Biochemist: The target is a RusA family crossover junction endodeoxyribonuclease from Pricia antarctica, possibly one domain of it: MKLTLPLPPSDNERLIVAWRQRRMILSKKYRDYKTTATSIILEQNPALFTQPLFAPTFENQLPIYIIFYLKDKRRDASDMLKCLLDVMKTLIYTDDKWVVPIFVAPYRIDKENPRVEVEISGGKDYI

The starting binder is a nanobody, numbered sequentially along its chain: EVQLVESGGGLVQAGGSLRLSCVASGIDFDIYFMAWYRQPPGNERDWVATIANGGIRYADSVKGRFTVSRDNAKNTLYLQMNSLEPEDTATYYCWDRDRNIWGQGTLVTVSS

Backbone model:
Amino acid sequence: MKLTLPLPPSDNERLIVAWRQRRMILSKKYRDYKTTATSIILEQNPALFTQPLFAPTFENQLPIYIIFYLKDKRRDASDMLKCLLDVMKTLIYTDDKWVVPIFVAPYRIDKENPRVEVEISGGKDYI
Amino acid sequence: EVQLVESGGGLVQAGGSLRLSCVASGIDFDIYFMAWYRQPPGNERDWVATIANGGIRYADSVKGRFTVSRDNAKNTLYLQMNSLEPEDTATYYCWDRDRNIWGQGTLVTVSS
């Protein structure tokens, strides 16, 4: 499975304080991102409407291969991983505990088309 | 403290209609990934329909007859079932996929 997604929000933009409930809730920025990313993923992979494709375990871990294309050098790319993994959780895989993020290239700059590219190959078949 | 409660099931004649409701308590529905499943007597649960922020999809067996919708103000998911057939007889469940929570189900019986 190969995906091209918009750059996710930073980790500190995922949650906001809900003062009335005295708890953290998902931010509008994360909610909007999840809507967009979910639409892209489901359009390319309709089987995901029924159930996730992967249920990773310690014995069958799920590598995901990642390349970030940043808009510029101002954004802290290291902070985008949490939102990226969260949007795919329960959509592509049941849980992220045994998901293994692998950065296969240095961060790149593409001002015209900032994005993240992801490849998921089912994990077990590297022999 | 999150719960899903289905209602609207019952006995209906073939060709009839029903609307099922799934009321969620303790959830903010600004983001949702929810589905309807059904379990025919003596069988496994089958996927019926999914509604997510990114789209709506139906099983081939219900396309054109069933419609999923929701009301965010009421935290309620609906399944409108038209042109019901005896093969639609099942216990219908709503599933909050993001939270992995199932309702208790509502029985739909379609008579010939």

Where does it sit?

Structural biologist: Against the target's helical face around R31, K34 and T35, the L48 to P52 stretch, and the loop carrying T90 and L91. CDR1 meets target R31, K34 and L91, while CDR2 and the framework gather around target F49 and T50. In CDR3, R97 hydrogen-bonds to the target backbone and D98 pairs with target K34. All structures and binding outcomes here are computed predictions, untested by experiment.

Biochemist: With that design as the reference, what does F33->G in CDR1 do?

Structural biologist: Predicted binding is reduced. The ring rests on target L91, and with glycine the binder cannot be placed reliably. Removing the side chain probably leaves that hydrophobic spot uncovered.

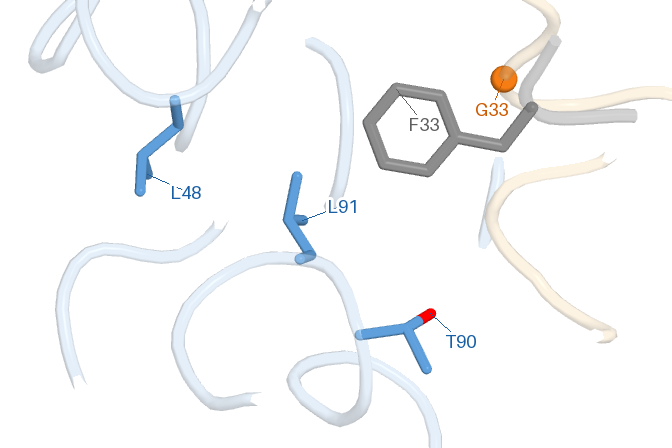
F33->G near target L48, T90 and L91, with the old side chain gray, the new one orange and target residues blue. In every panel, a dashed line is a polar contact in that particular model; only those that persist from model to model count as bonds in the text.

Biochemist: And F33->I + T50->N, across CDR1 and CDR2?

Structural biologist: Again predicted binding is reduced, and the pose is uncertain. Besides the F33 contact with target L91, this disturbs binder T50, which lies against target F49 and hydrogen-bonds to its backbone. Asparagine may fit poorly there, but the edits cannot be separated.

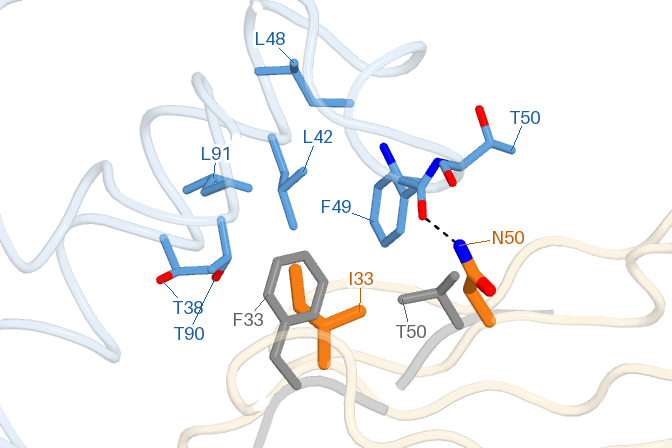
F33->I + T50->N near target F49, T50 and L91.

Biochemist: What about G54->S + I56->V in CDR2, with R97->N in CDR3?

Structural biologist: Predicted binding is reduced, with no dependable pose. G54 and I56 only graze the target, whereas R97 hydrogen-bonds to the backbone of target L48, F49, T90 and L91. Asparagine's shorter reach is the likeliest cause, though unproven.

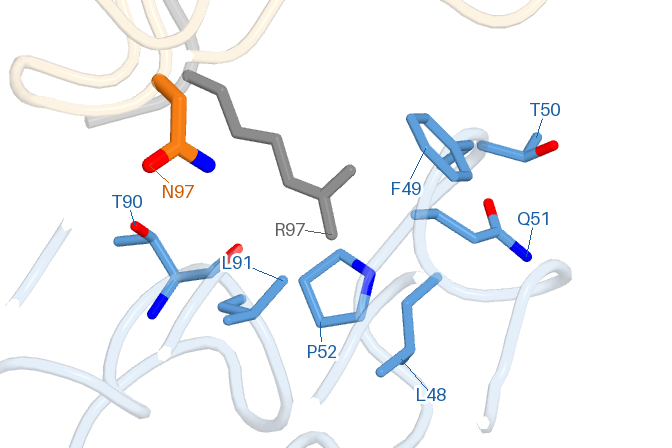
R97->N near target L48, F49, T90 and L91, with the variant laid onto the reference pose.

Biochemist: How does R57->W + R97->H fare?

Structural biologist: This variant also has reduced predicted binding and an unresolved placement. R57, in CDR2, lies against target F49, where tryptophan might be too bulky. Histidine at 97 lacks arginine's length and many hydrogen-bond donors. Either could matter.

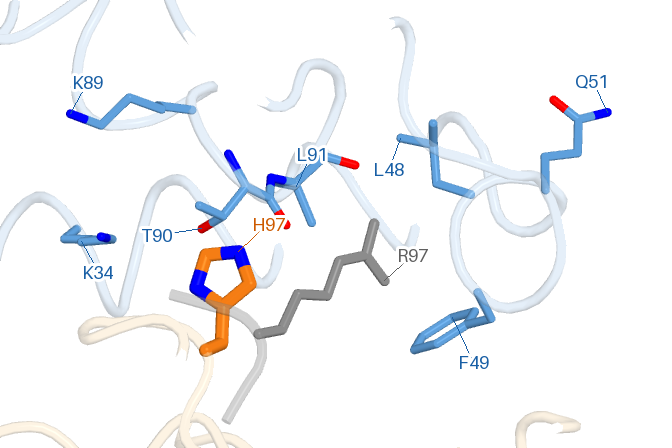
R97->H near target L48, F49, T90 and L91.

Biochemist: Take F33->I + N53->G + G54->I.

Structural biologist: Predicted binding is essentially unchanged. I33 keeps the contact with target L91 and adds T38, so an aliphatic side chain can apparently replace the ring. That casts suspicion on T50->N earlier. Position 53 lets go of target T35, and I54 finds no lasting partner.

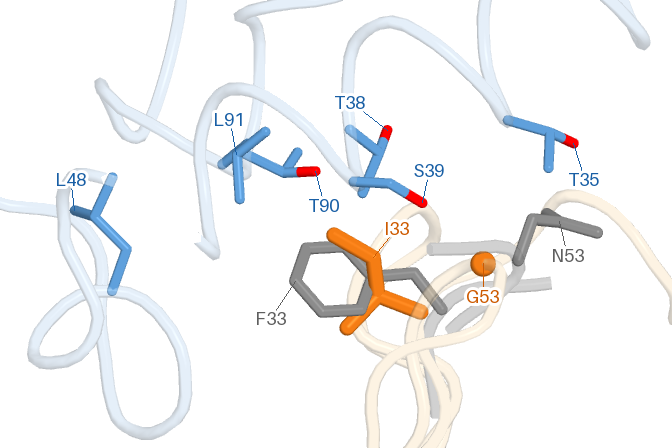
F33->I + N53->G near target T35, T38 and L91.

Biochemist: And D30->N + I31->L in CDR1, with N53->F?

Structural biologist: Predicted binding is about level, though the pose is doubtful. In the reference, D30 forms a salt bridge with target R31, I31 touches target R31 and K34, and N53 meets T35. Neutral asparagine cannot form that bridge, but without trustworthy new contacts the tie is unexplained.

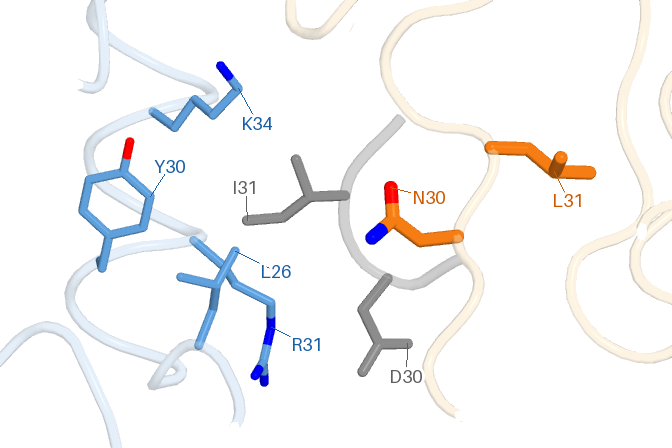
D30->N + I31->L near target R31 and K34, with the variant laid onto the reference pose.

Biochemist: What happens with I31->Q + T50->V?

Structural biologist: Predicted binding is reduced, and no convincing pose emerges. Glutamine puts a polar group where isoleucine lies along target R31 and K34. Valine keeps threonine's shape but lacks the hydroxyl that may bond to the target F49 backbone. Either loss could be responsible.

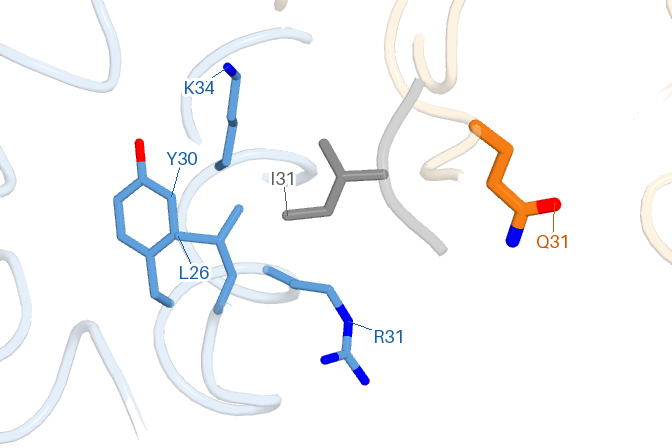
I31->Q near target L26, R31 and K34.

Biochemist: And G54->T alone?

Structural biologist: Predicted binding is improved. Glycine only brushes target S39, while threonine settles against S39 and E43. A small polar side chain plausibly suits that polar helix surface, even though binder I31 loses touch with target R31. This becomes the reference.

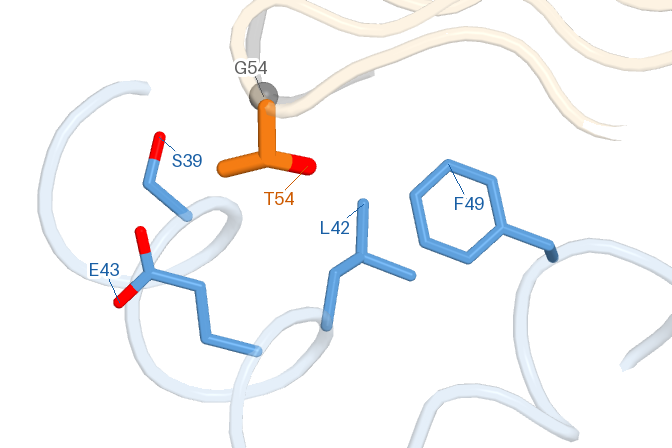
G54->T near target S39 and E43, with the old binder laid onto the new pose.

Biochemist: What about N53->S next door?

Structural biologist: It leaves predicted binding much the same. Asparagine here only skims target T35 and S39. Serine hydrogen-bonds to S39, but binder R97 loses contact with target Q51, and the reference stays.

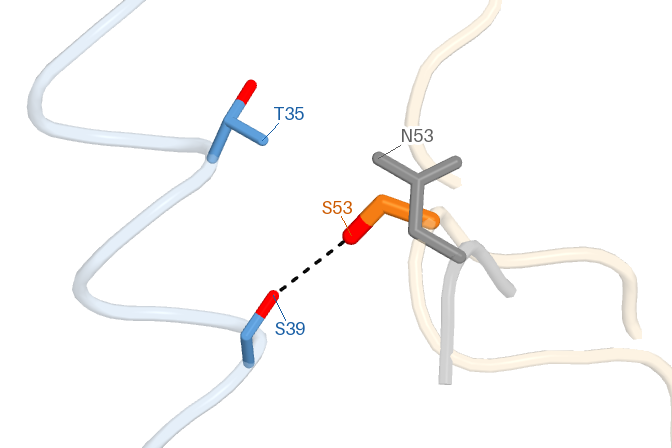
N53->S near target T35 and S39.

Biochemist: Further along CDR2, G55->S + R57->G?

Structural biologist: Together they improve predicted binding and are carried forward. S55 now leans on target F49, while position 57 nearly leaves it. Elsewhere R97 gains contact with target P52, and D98 takes up a hydrogen bond to target T90 as R97 loses one. Contacts with target L42 and S39 also go. The F49 ring may prefer small neighbours here, but neither edit is isolated.

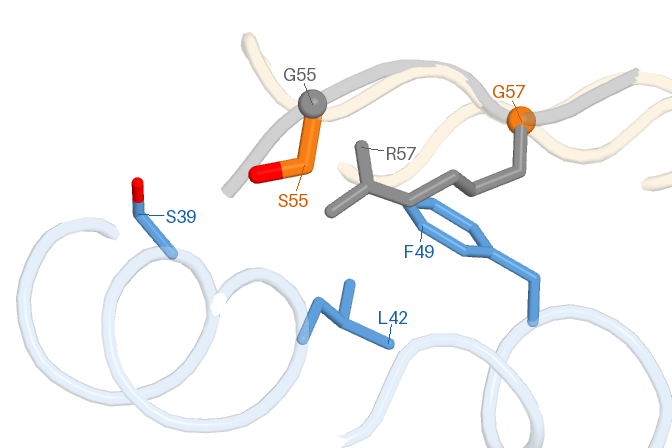
G55->S + R57->G near target F49, with the old binder laid onto the new pose.

Biochemist: And S55->D + G57->V at those same positions?

Structural biologist: Predicted binding is reduced. Both new side chains contact target F49, but the binder shifts. It picks up target S39, L42 and T90, while N53 leaves target T35 and R97 leaves Q51 and P52. A charge beside the ring, or the added bulk, may drive the move.

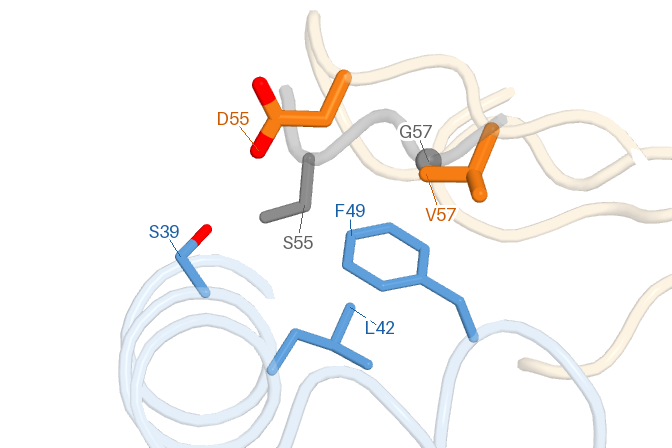
S55->D + G57->V near target S39, L42 and F49.

Biochemist: What does I56->L do, between them?

Structural biologist: Predicted binding is effectively unchanged. Both isomers sit at the fringe of target F49, and a new contact between binder F33 and target T90 brings no evident benefit. I56 stays.

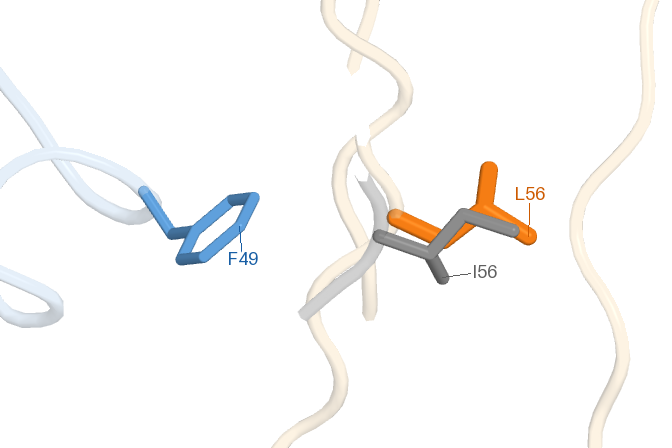
I56->L near target F49.

Biochemist: How about Y32->W + F33->I in CDR1, with N100->R in CDR3?

Structural biologist: Predicted binding is greatly improved, making this the reference. The edited positions explain little: 32 has no stable target contact before or after, I33 covers target L91 as phenylalanine does, and R100 just grazes target T94. However, N53 now nestles against target T38 and hydrogen-bonds to it, and T54 meets T35. CDR2 may be seated better on the helix, but no single edit can take the credit.

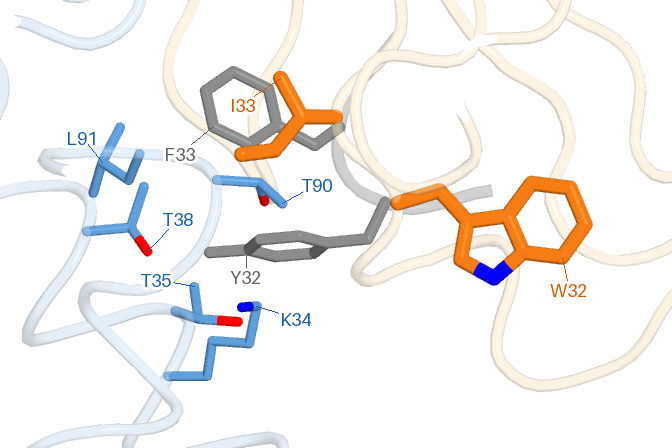
Y32->W + F33->I near target T35, T38 and L91.

Biochemist: And D30->E + I56->T + G57->R?

Structural biologist: Predicted binding is sharply reduced. E30 keeps the salt bridge to target R31, and T56 stays peripheral. R57 reaches target P46 and F49, hydrogen-bonding to the P46 backbone. Meanwhile framework Y37 loses its bond to the target T50 backbone, W47 comes off F49, and N53 trades its bond to target T38 for others along the helix. The arginine may displace the framework, although the starting design accommodates it.

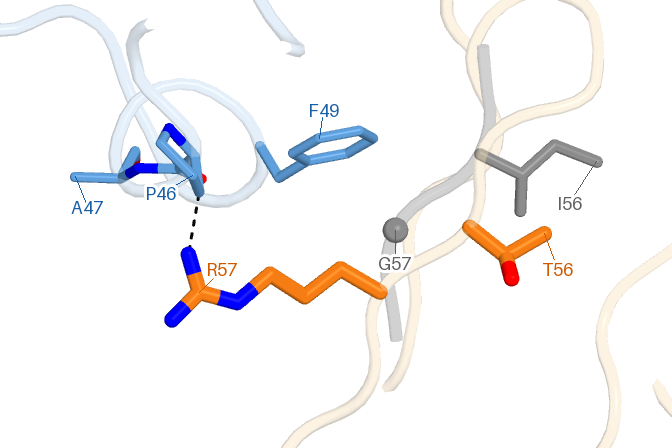
I56->T + G57->R near target P46, A47 and F49.

Biochemist: What about I31->L by itself?

Structural biologist: There is no real change in predicted binding. Leucine stays against target R31 but gives up K34, suggesting that this contact is dispensable. The reference keeps I31.

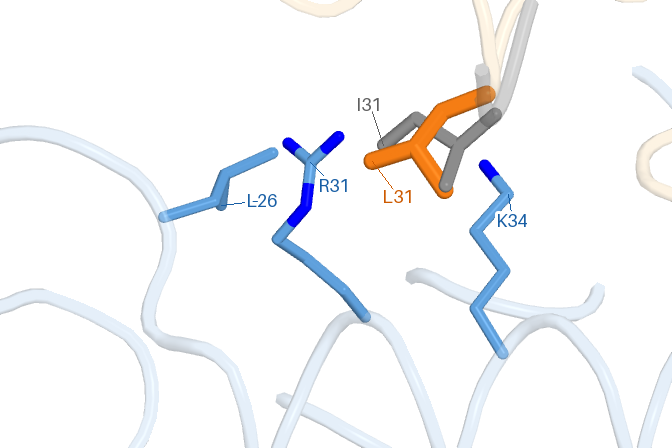
I31->L near target R31 and K34.

Biochemist: And R97->F?

Structural biologist: Predicted binding is heavily reduced, and the placement becomes unreliable. Arginine bonds to the backbone of target L48, F49, T90 and L91 while lying against Q51 and P52. A phenyl ring offers bulk but no hydrogen-bond donors. This isolated edit supports R97 as an anchor, consistent with the asparagine and histidine variants.

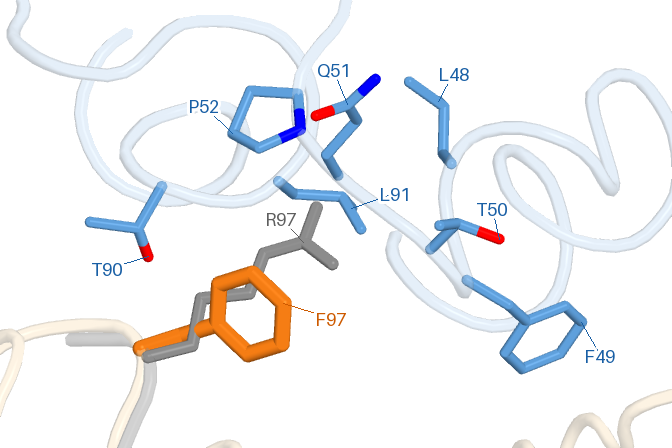
R97->F near target L48, F49, T90 and L91, with the variant laid onto the reference pose.

Biochemist: What comes of N53->L + I56->T?

Structural biologist: Predicted binding holds about steady, so the reference stands. Leucine covers target K34, T35 and T38 as asparagine does, without the hydrogen bonds to T35 and T38. T56 remains at the edge of target F49. Its tolerance here points toward G57->R or D30->E in the earlier steep drop.

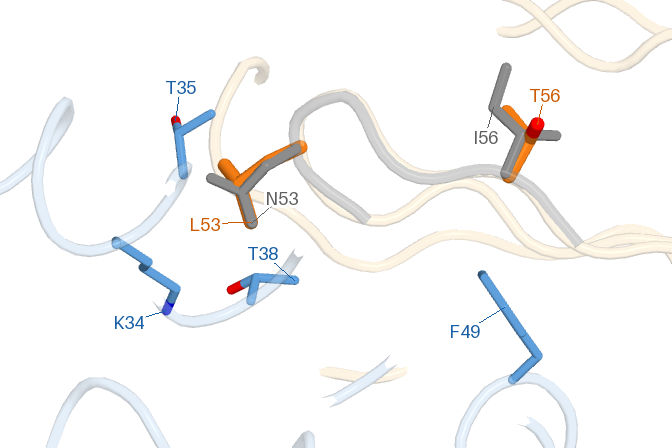
N53->L + I56->T near target K34, T35, T38 and F49.

Biochemist: And N53->A?

Structural biologist: Predicted binding is roughly unchanged here too. Alanine keeps only a contact with target T35. So the N53 hydrogen bonds seem to add little, perhaps because water satisfies those groups equally well, and they are unlikely to explain the earlier large gain.

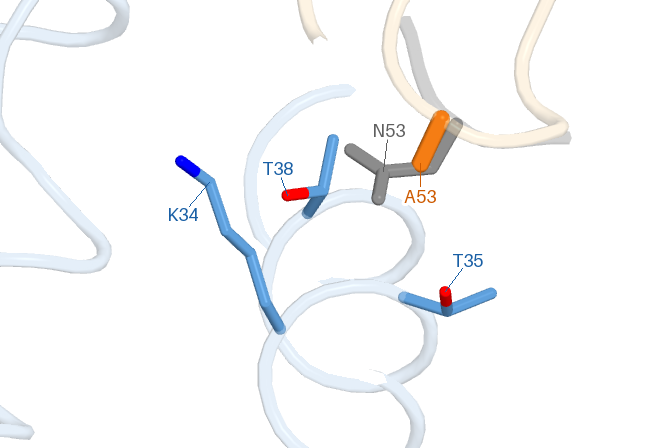
N53->A near target K34, T35 and T38.

Biochemist: Which design comes out best overall?

Structural biologist: The one carrying Y32->W + F33->I + G54->T + G55->S + R57->G + N100->R. Its predicted binding is greatly improved over the start, and its interface is modelled with confidence: EVQLVESGGGLVQAGGSLRLSCVASGIDFDIWIMAWYRQPPGNERDWVATIANTSIGYADSVKGRFTVSRDNAKNTLYLQMNSLEPEDTATYYCWDRDRRIWGQGTLVTVSS

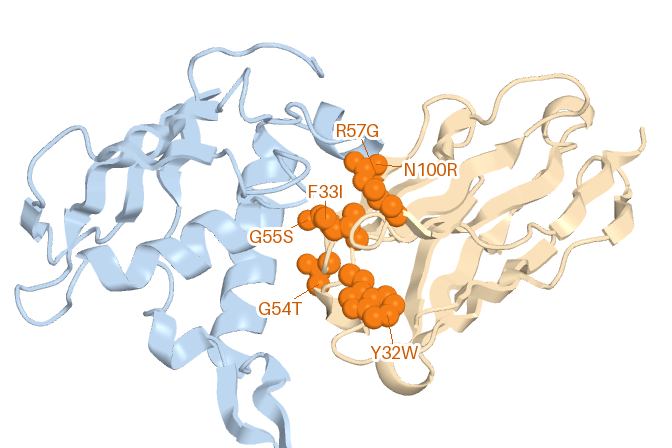
The final complex, with the target pale blue, the binder pale orange and side chains that differ from the start as orange spheres.

Biochemist: So what does this target want from a binder?

Structural biologist: The predictions most clearly favor arginine at 97, bonding to the target backbone at L48, F49, T90 and L91. They also favor a hydrophobic side chain at 33 over target L91, and threonine at 54 against the helix. Around target F49 and T50, the best design keeps binder Y37, W47 and T50, with small residues at 55 and 57. Its D28 and D30 pair with target R31, though their necessity is unproven, and D98 bonds to target T90. W32 and R100 are worth keeping with I33, since their gain comes as a set.

Position 31 accepts isoleucine or leucine, and 53 and 56 are forgiving. The predictions argue against replacing R97 or stripping 33 to glycine. Less certainly, because those edits come in combinations, they disfavor changing binder T50, putting an acid at 55 or adding bulk at 57.